Engineer: The target is an XRE family transcriptional regulator from an unclassified Pantoea, possibly just one domain: MDGHTSPARFLAYLLTEHDISETQLCDRCGLDSDIAWAFLAGHLPVTQTLAEQLGTVFHSPGFWLTRQAIWMRARSDADAQAGCDGTPPC

The starting nanobody is: EVQLQASGGGLVQAGGSLRLSCAASGSTSNIVYMAWYRQSPGKERELVAKSLDDRTEYADSVKGRFTISNDAAKNTVDLQMNSLKPEDTAVYYCNALLVRVTGSDYTRRGVWGQGTQVTVSS

Computed backbone of the complex, before any changes:
Amino acid sequence: MDGHTSPARFLAYLLTEHDISETQLCDRCGLDSDIAWAFLAGHLPVTQTLAEQLGTVFHSPGFWLTRQAIWMRARSDADAQAGCDGTPPC
Amino acid sequence: EVQLQASGGGLVQAGGSLRLSCAASGSTSNIVYMAWYRQSPGKERELVAKSLDDRTEYADSVKGRFTISNDAAKNTVDLQMNSLKPEDTAVYYCNALLVRVTGSDYTRRGVWGQGTQVTVSS
């Protein structure tokens, strides 16, 4: 998985590939539906708590934390090249 | 501190249209999304629509008749209500969800505007 796929976009991909709704995701991992909605829109970072929740359904907590770190690094590199200010979701 | 100001309510005949508008002011940087709720007498407050960027969600009862739109630069959210029915009569409330990362989790808070009455007569 390349570093340009945000954790939110990757989660959306997994939901589509596994035919899981946002409601089902929230029910399975105890995730607040408003948080899920905002996260999938790309407006929230992966936190430790979110990583633990997502890791009960897909992969592991470490996977989600690593995806966040890779994404932030890739954005920082791209921002330096493109002149963006580095504020997500740039 | 975030404050929400709603406007645009009123009395309209069935089949008519109204446009509600809500503007957020104050410390708006933590606003994640904005929404419209409504509450009819004797009923619980229900989500009508919510919007963030290109993502929208509607109550089944308003799909195809109501359209939510947002302007992130102005921190506004509008609700265009077409083909209004008497059943749409309610107090409509603007809502904003604020989220901040604190430590290893999120802290979230909802903010509500003053209600605006929409009355649809037969």

How does it sit?

Analyst: The structures are computed, so every effect on binding is a prediction rather than a measurement. Numbering runs sequentially along each chain, not by an antibody scheme. CDR1 and CDR2 gather around the target's Asp34 and Trp37, while CDR3 covers its hydrophobic Ile35, Leu44 and Leu50. Basic binder residues pair with target Glu22, Asp32 and Asp34.

Engineer: What does G103P do in the binder's CDR3?

Analyst: The glycine has no stable contact. Predicted affinity is essentially unchanged, so the start remains the working design. Proline adds a backbone hydrogen bond with target Gln48, perhaps offset by packing lost elsewhere.

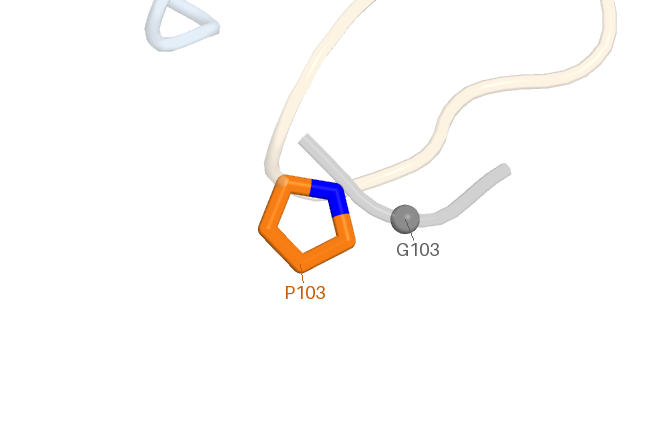
G103P, with the old binder laid onto the new pose, the old side chain gray and the new orange; target residues, blue in close-ups, are too distant to appear. The close-ups each come from a single predicted structure, whose polar contacts are dashed; the text goes by what most predictions agree on, which may be fewer bonds.

Engineer: What about L52Y+E57Y+V101E?

Analyst: The leucine rests on target Trp37, Ala41 and His43, the glutamate hydrogen-bonds to Trp37, and the valine touches Pro45 and Thr47. This mutant is a poorer predicted binder. Neither tyrosine packs well against Trp37, and binder Asp53 loses target His43, suggesting that CDR2 fits less snugly.

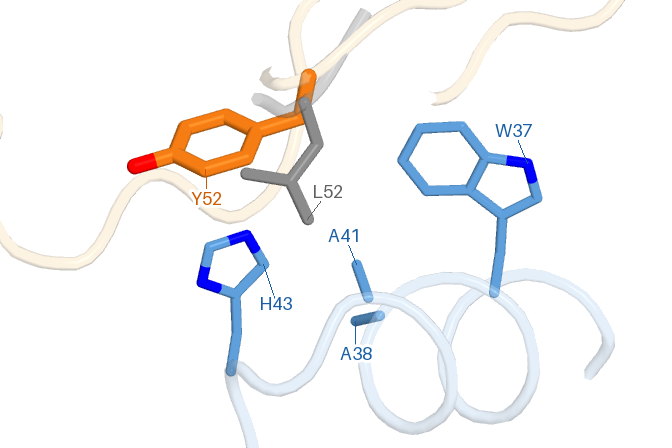
L52Y beside target Trp37, Ala38, Ala41 and His43.

Engineer: And Y33H+K50M+R55M?

Analyst: Binder Tyr33 hydrogen-bonds to target Asp34, the lysine and arginine form salt bridges with target Asp34 and Glu22 respectively, and all touch Trp37. The combination is expected to reduce affinity sharply. No reliable pose emerges, though removing positive charges opposite acids is a plausible cause.

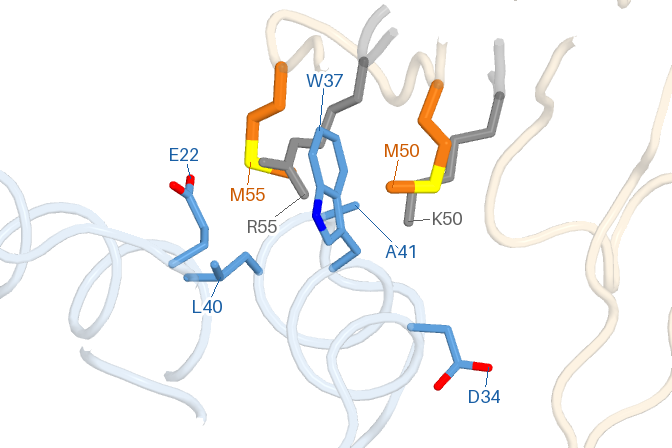
R55M and K50M with target Glu22, Asp34 and Trp37.

Engineer: How does K50M+Y106S fare?

Analyst: The lysine pairs with target Asp34. The tyrosine lies against target Ile35, Leu44, Thr47 and Leu50 and hydrogen-bonds to the Pro45 backbone. The mutant underperforms badly in silico. Its placement is uncertain, and losing either the charge or the ring could be responsible.

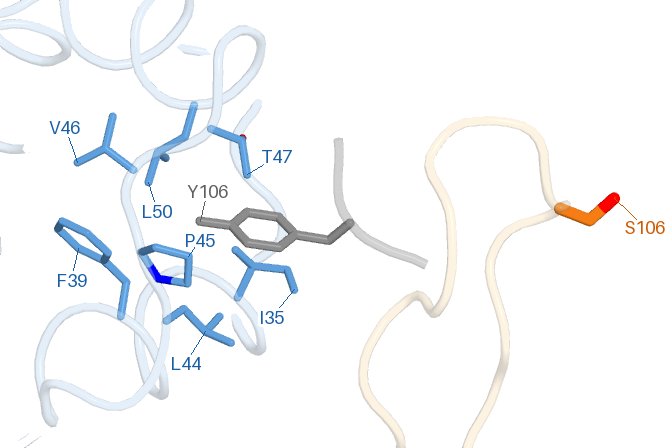
Y106S laid onto the earlier pose, near target Ile35, Leu44, Pro45 and Leu50.

Engineer: What about Y106K alone?

Analyst: It replaces that same tyrosine on the hydrophobic patch and is expected to hurt greatly. There is no trustworthy pose, but the loss traces to this position. Lysine probably cannot match the ring's broad packing, and burying its charge would be costly.

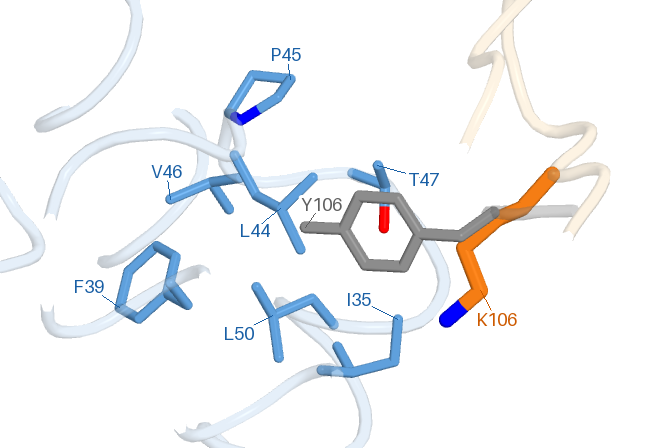
Y106K with target Ile35, Leu44, Pro45 and Leu50.

Engineer: And Y33H+K50V+R108L?

Analyst: All the original residues bond to target Asp34, and the arginine also pairs with Asp32 and touches Ile35. This is a far poorer predicted binder. It cannot be placed with confidence, possibly because those acids are stripped of their partners.

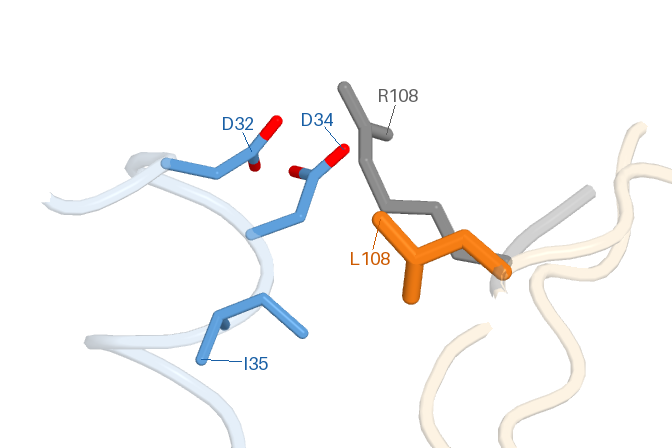
R108L near target Asp32, Asp34 and Ile35.

Engineer: What happens with T56L+D105F?

Analyst: The threonine grazes target Trp37, and the aspartate rests against target Thr49. The pair is expected to reduce affinity. Leucine gains nothing, and phenylalanine only brushes Thr47 and Thr49, so the added hydrophobic surface probably stays exposed.

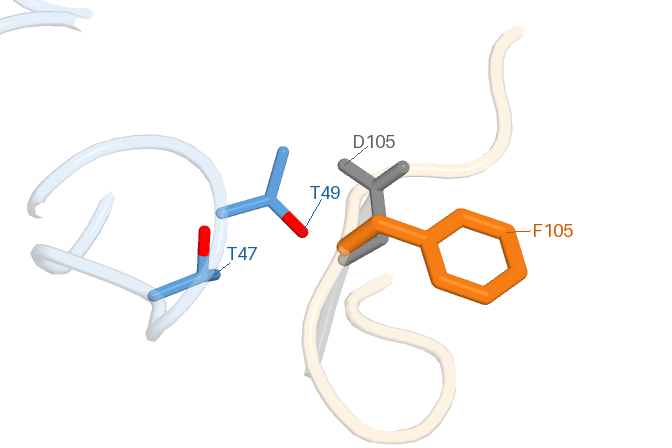
D105F beside target Thr47 and Thr49.

Engineer: How about Y33K+Y106I?

Analyst: Binder Tyr33 contacts target Asp34 and Trp37, while binder Tyr106 covers the hydrophobic patch. In silico, the mutant underperforms. Lysine forms a salt bridge with Asp34 but leaves Trp37, and isoleucine loses target Leu44, Leu50 and the Pro45 hydrogen bond. The new charge pair apparently cannot repay those losses.

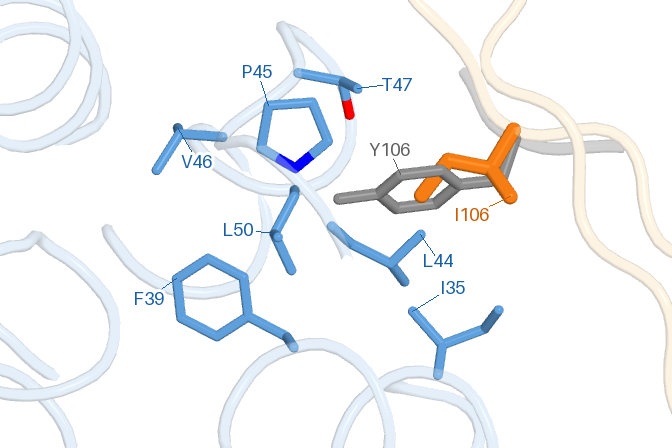
Y106I with target Ile35, Leu44, Thr47 and Leu50.

Engineer: And K50F+L52V?

Analyst: Both original residues touch target Trp37, with the lysine also reaching Asp34 and the leucine Ala41 and His43. These mutations are expected to hurt severely. The pose is unresolved, but every mutant so far lacking binder Lys50 fares very badly. That implicates its salt bridge, although it never changes alone.

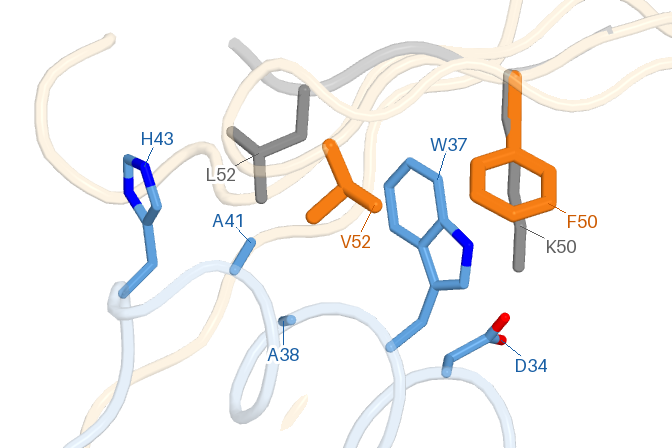
L52V and K50F laid onto the earlier pose, near target Asp34, Trp37 and His43.

Engineer: What does R55Y do?

Analyst: The arginine pairs with target Glu22, hydrogen-bonds to the Trp37 backbone, and lies against Trp37 and Ala41. Replacing it is expected to reduce affinity. Tyrosine keeps the packing but neither polar interaction, so the charged tip appears to matter.

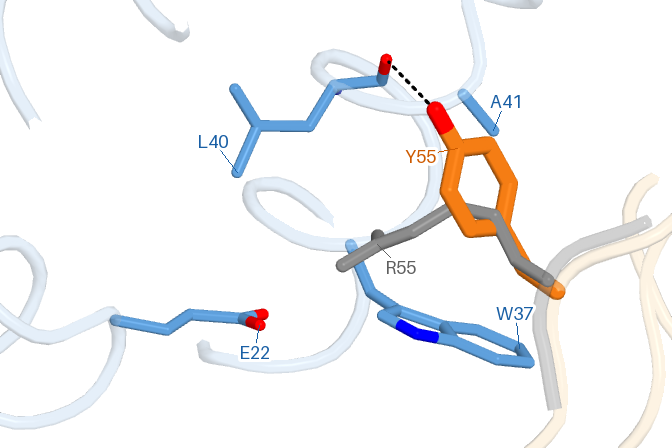
R55Y with target Glu22, Trp37, Leu40 and Ala41.

Engineer: What about L52I+R108K+G110Y?

Analyst: The leucine touches target Trp37, Ala41 and His43, the arginine bridges Asp32 and Asp34, and the glycine has no lasting contact. This mutant outperforms the start in silico and becomes the working design. Isoleucine keeps the packing, lysine pairs with Asp32 only, and tyrosine hydrogen-bonds to Asp34. Sharing out the acids may help, but no mutation can be credited individually.

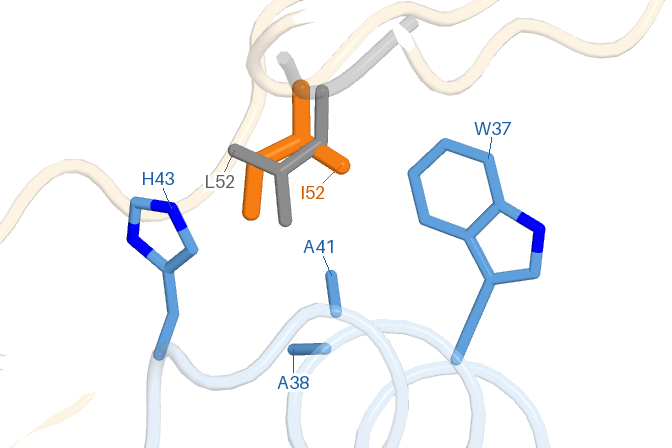
L52I beside target Trp37, Ala38, Ala41 and His43.

Engineer: And V99T+V101T?

Analyst: Binder Val99 touches target Ile35 and Leu44, and binder Val101 meets target Pro45 and Thr47. The result is a poorer predicted binder. The first threonine keeps only Leu44, and the second merely skims its neighbors. Threonine is about valine's size, so polarity is the likely problem.

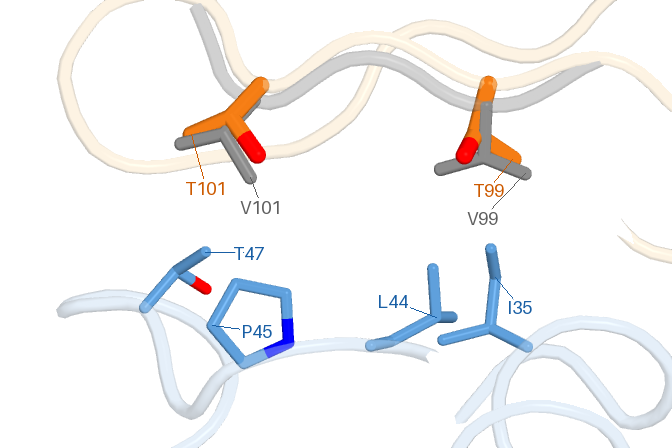
V99T and V101T with target Ile35, Leu44, Pro45 and Thr47.

Engineer: How does Y33F fare?

Analyst: The tyrosine hydrogen-bonds to target Asp34 and leans on Asp34 and Trp37. Removing its hydroxyl is expected to enhance affinity, and the mutation is kept. Phenylalanine preserves the packing, binder Ile52 gains target Ala38, and binder Glu57 loses its hydrogen bond to Trp37. The hydroxyl may be dispensable because binder Lys50 and Tyr110 already serve Asp34.

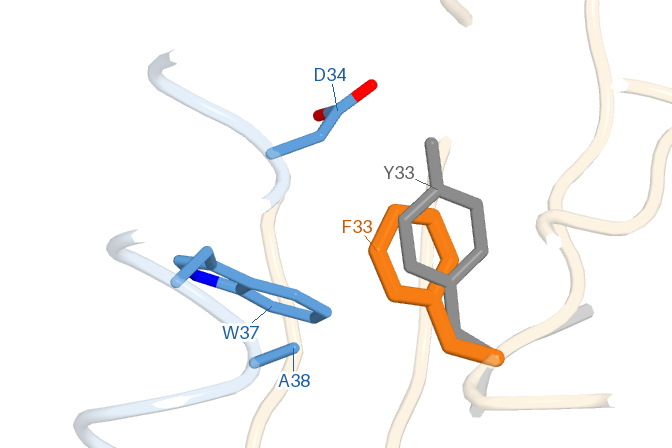
Y33F near target Asp34, Trp37 and Ala38.

Engineer: What about L97R?

Analyst: The leucine hardly reaches target Asp34. The mutation is expected to hurt. Arginine forms salt bridges with target Asp32 and Asp34, so the contacts don't explain the result. It may crowd a site already supplied with positive charge.

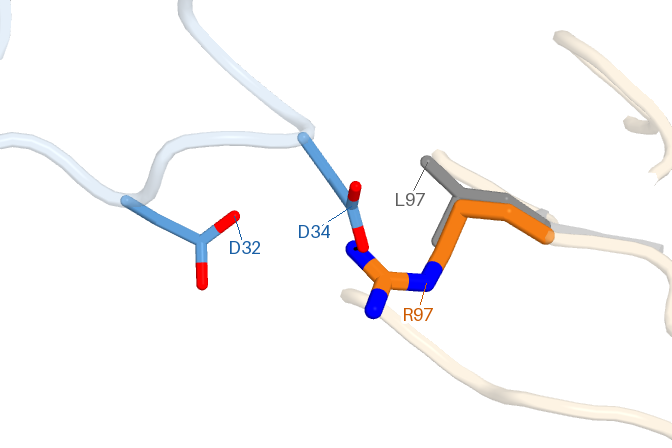
L97R beside target Asp32 and Asp34.

Engineer: And G103P+T107V?

Analyst: Neither original residue holds a steady contact. The mutant is a better predicted binder, and both mutations carry forward. Proline takes over the backbone hydrogen bond to target Gln48 from binder Ser104, the new valine makes no stable contact, and some CDR3 packing disappears. These contacts don't explain the gain, though loop stiffening might. G103P alone is neutral in the starting design, so T107V or the intervening mutations probably matter.

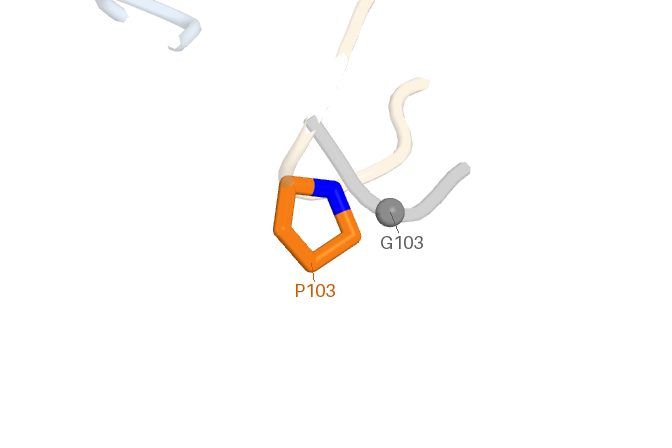
G103P with the old binder laid onto the new pose and no target residue near enough to draw.

Engineer: What happens with F33I+I52L?

Analyst: The phenylalanine now touches target Asp34, Trp37 and Ala38, and the isoleucine Trp37, Ala38, Ala41 and His43. Predicted affinity holds about level, so the working design stays. Only the contact between binder position 33 and Ala38 is lost, suggesting that both sites tolerate some hydrophobic substitution.

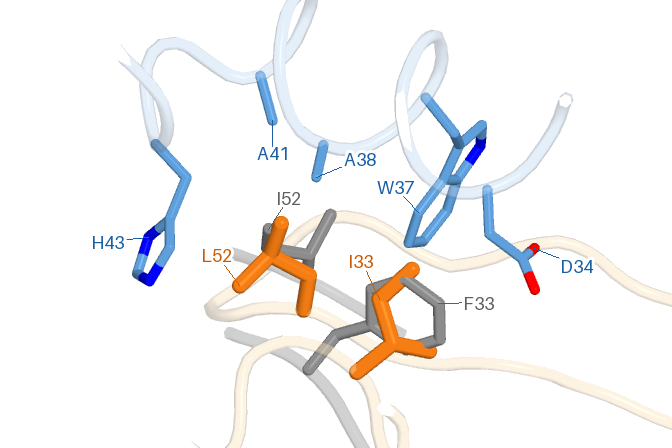
I52L and F33I with target Asp34, Trp37, Ala38 and His43.

Engineer: How about F33I+L97P+D105N?

Analyst: The phenylalanine covers target Asp34, Trp37 and Ala38, the leucine grazes Asp34, and the aspartate meets Thr49. Together the mutations are expected to reduce affinity greatly. Isoleucine and proline pack only against Asp34, asparagine keeps Thr49, and binder Arg55 loses its bond to the Trp37 backbone, despite gains elsewhere. Since the previous mutant tolerates F33I, proline distorting the base of CDR3 is a reasonable but unproven explanation.

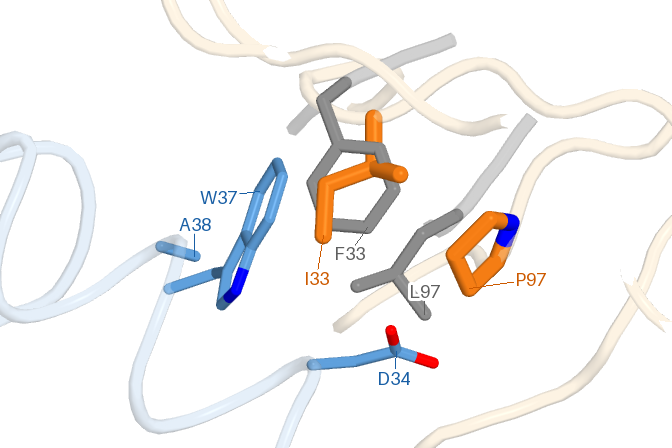
F33I and L97P near target Asp34, Trp37 and Ala38.

Engineer: And F33I+E57K+S104L?

Analyst: The phenylalanine and glutamate both rest on target Trp37, and the serine's backbone hydrogen-bonds to target Thr49. This is roughly a tie in silico and is not adopted. Isoleucine keeps Asp34 and Trp37, leucine adds contact with target Gln48, and lysine pairs with target Glu22. Binder Arg55 loses both Glu22 and its Trp37 hydrogen bond, so gains and losses may cancel.

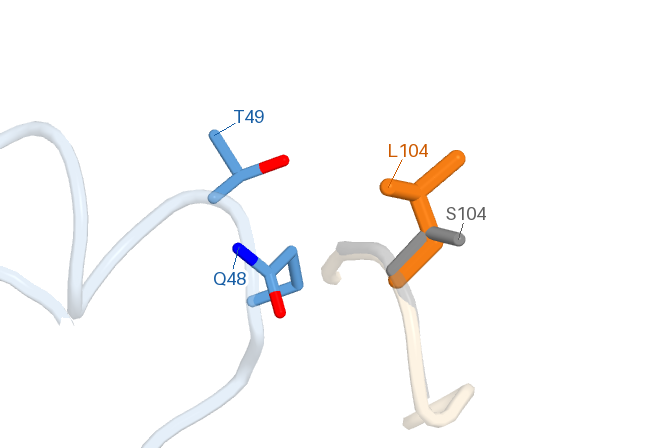
S104L beside target Gln48 and Thr49.

Engineer: Which design comes out best?

Analyst: The one carrying Y33F+L52I+G103P+T107V+R108K+G110Y, a far better predicted binder than the start, with a confidently modeled interface: EVQLQASGGGLVQAGGSLRLSCAASGSTSNIVFMAWYRQSPGKERELVAKSIDDRTEYADSVKGRFTISNDAAKNTVDLQMNSLKPEDTAVYYCNALLVRVTPSDYVKRYVWGQGTQVTVSS

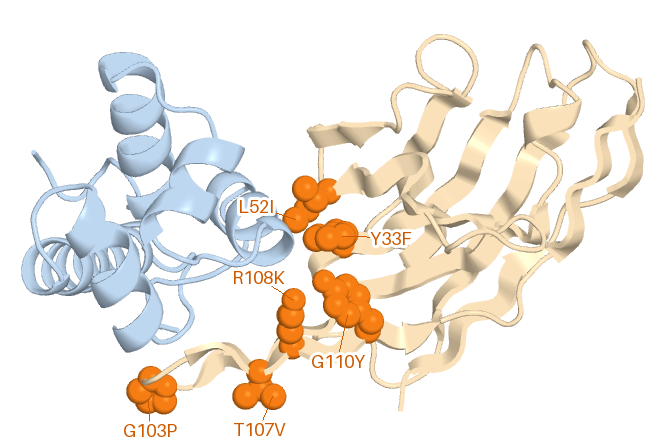
The final complex, with the target pale blue, the binder pale orange and side chains that differ from the start as orange spheres.

Engineer: What does this target want from a binder?

Analyst: The predictions favor Tyr106 on the binder, covering target Ile35, Leu44 and Leu50 and bonding to the Pro45 backbone, supported by nonpolar binder Val99 and Val101. Around target Trp37, they favor hydrophobic side chains at binder positions 33 and 52, such as phenylalanine and isoleucine. The CDR3 tip meets target Gln48 and Thr49 largely through its backbone, in a loop where binder Pro103 and Val107 are favored together.

They also favor well-placed partners for the target's acids: binder Arg55 for Glu22, binder Lys108 for Asp32, and binder Lys50 and Tyr110 for Asp34. They argue against stripping those charges, replacing binder Tyr106, making the valines at 99 and 101 polar, or adding arginine at 97, where extra salt bridges come with lower predicted affinity.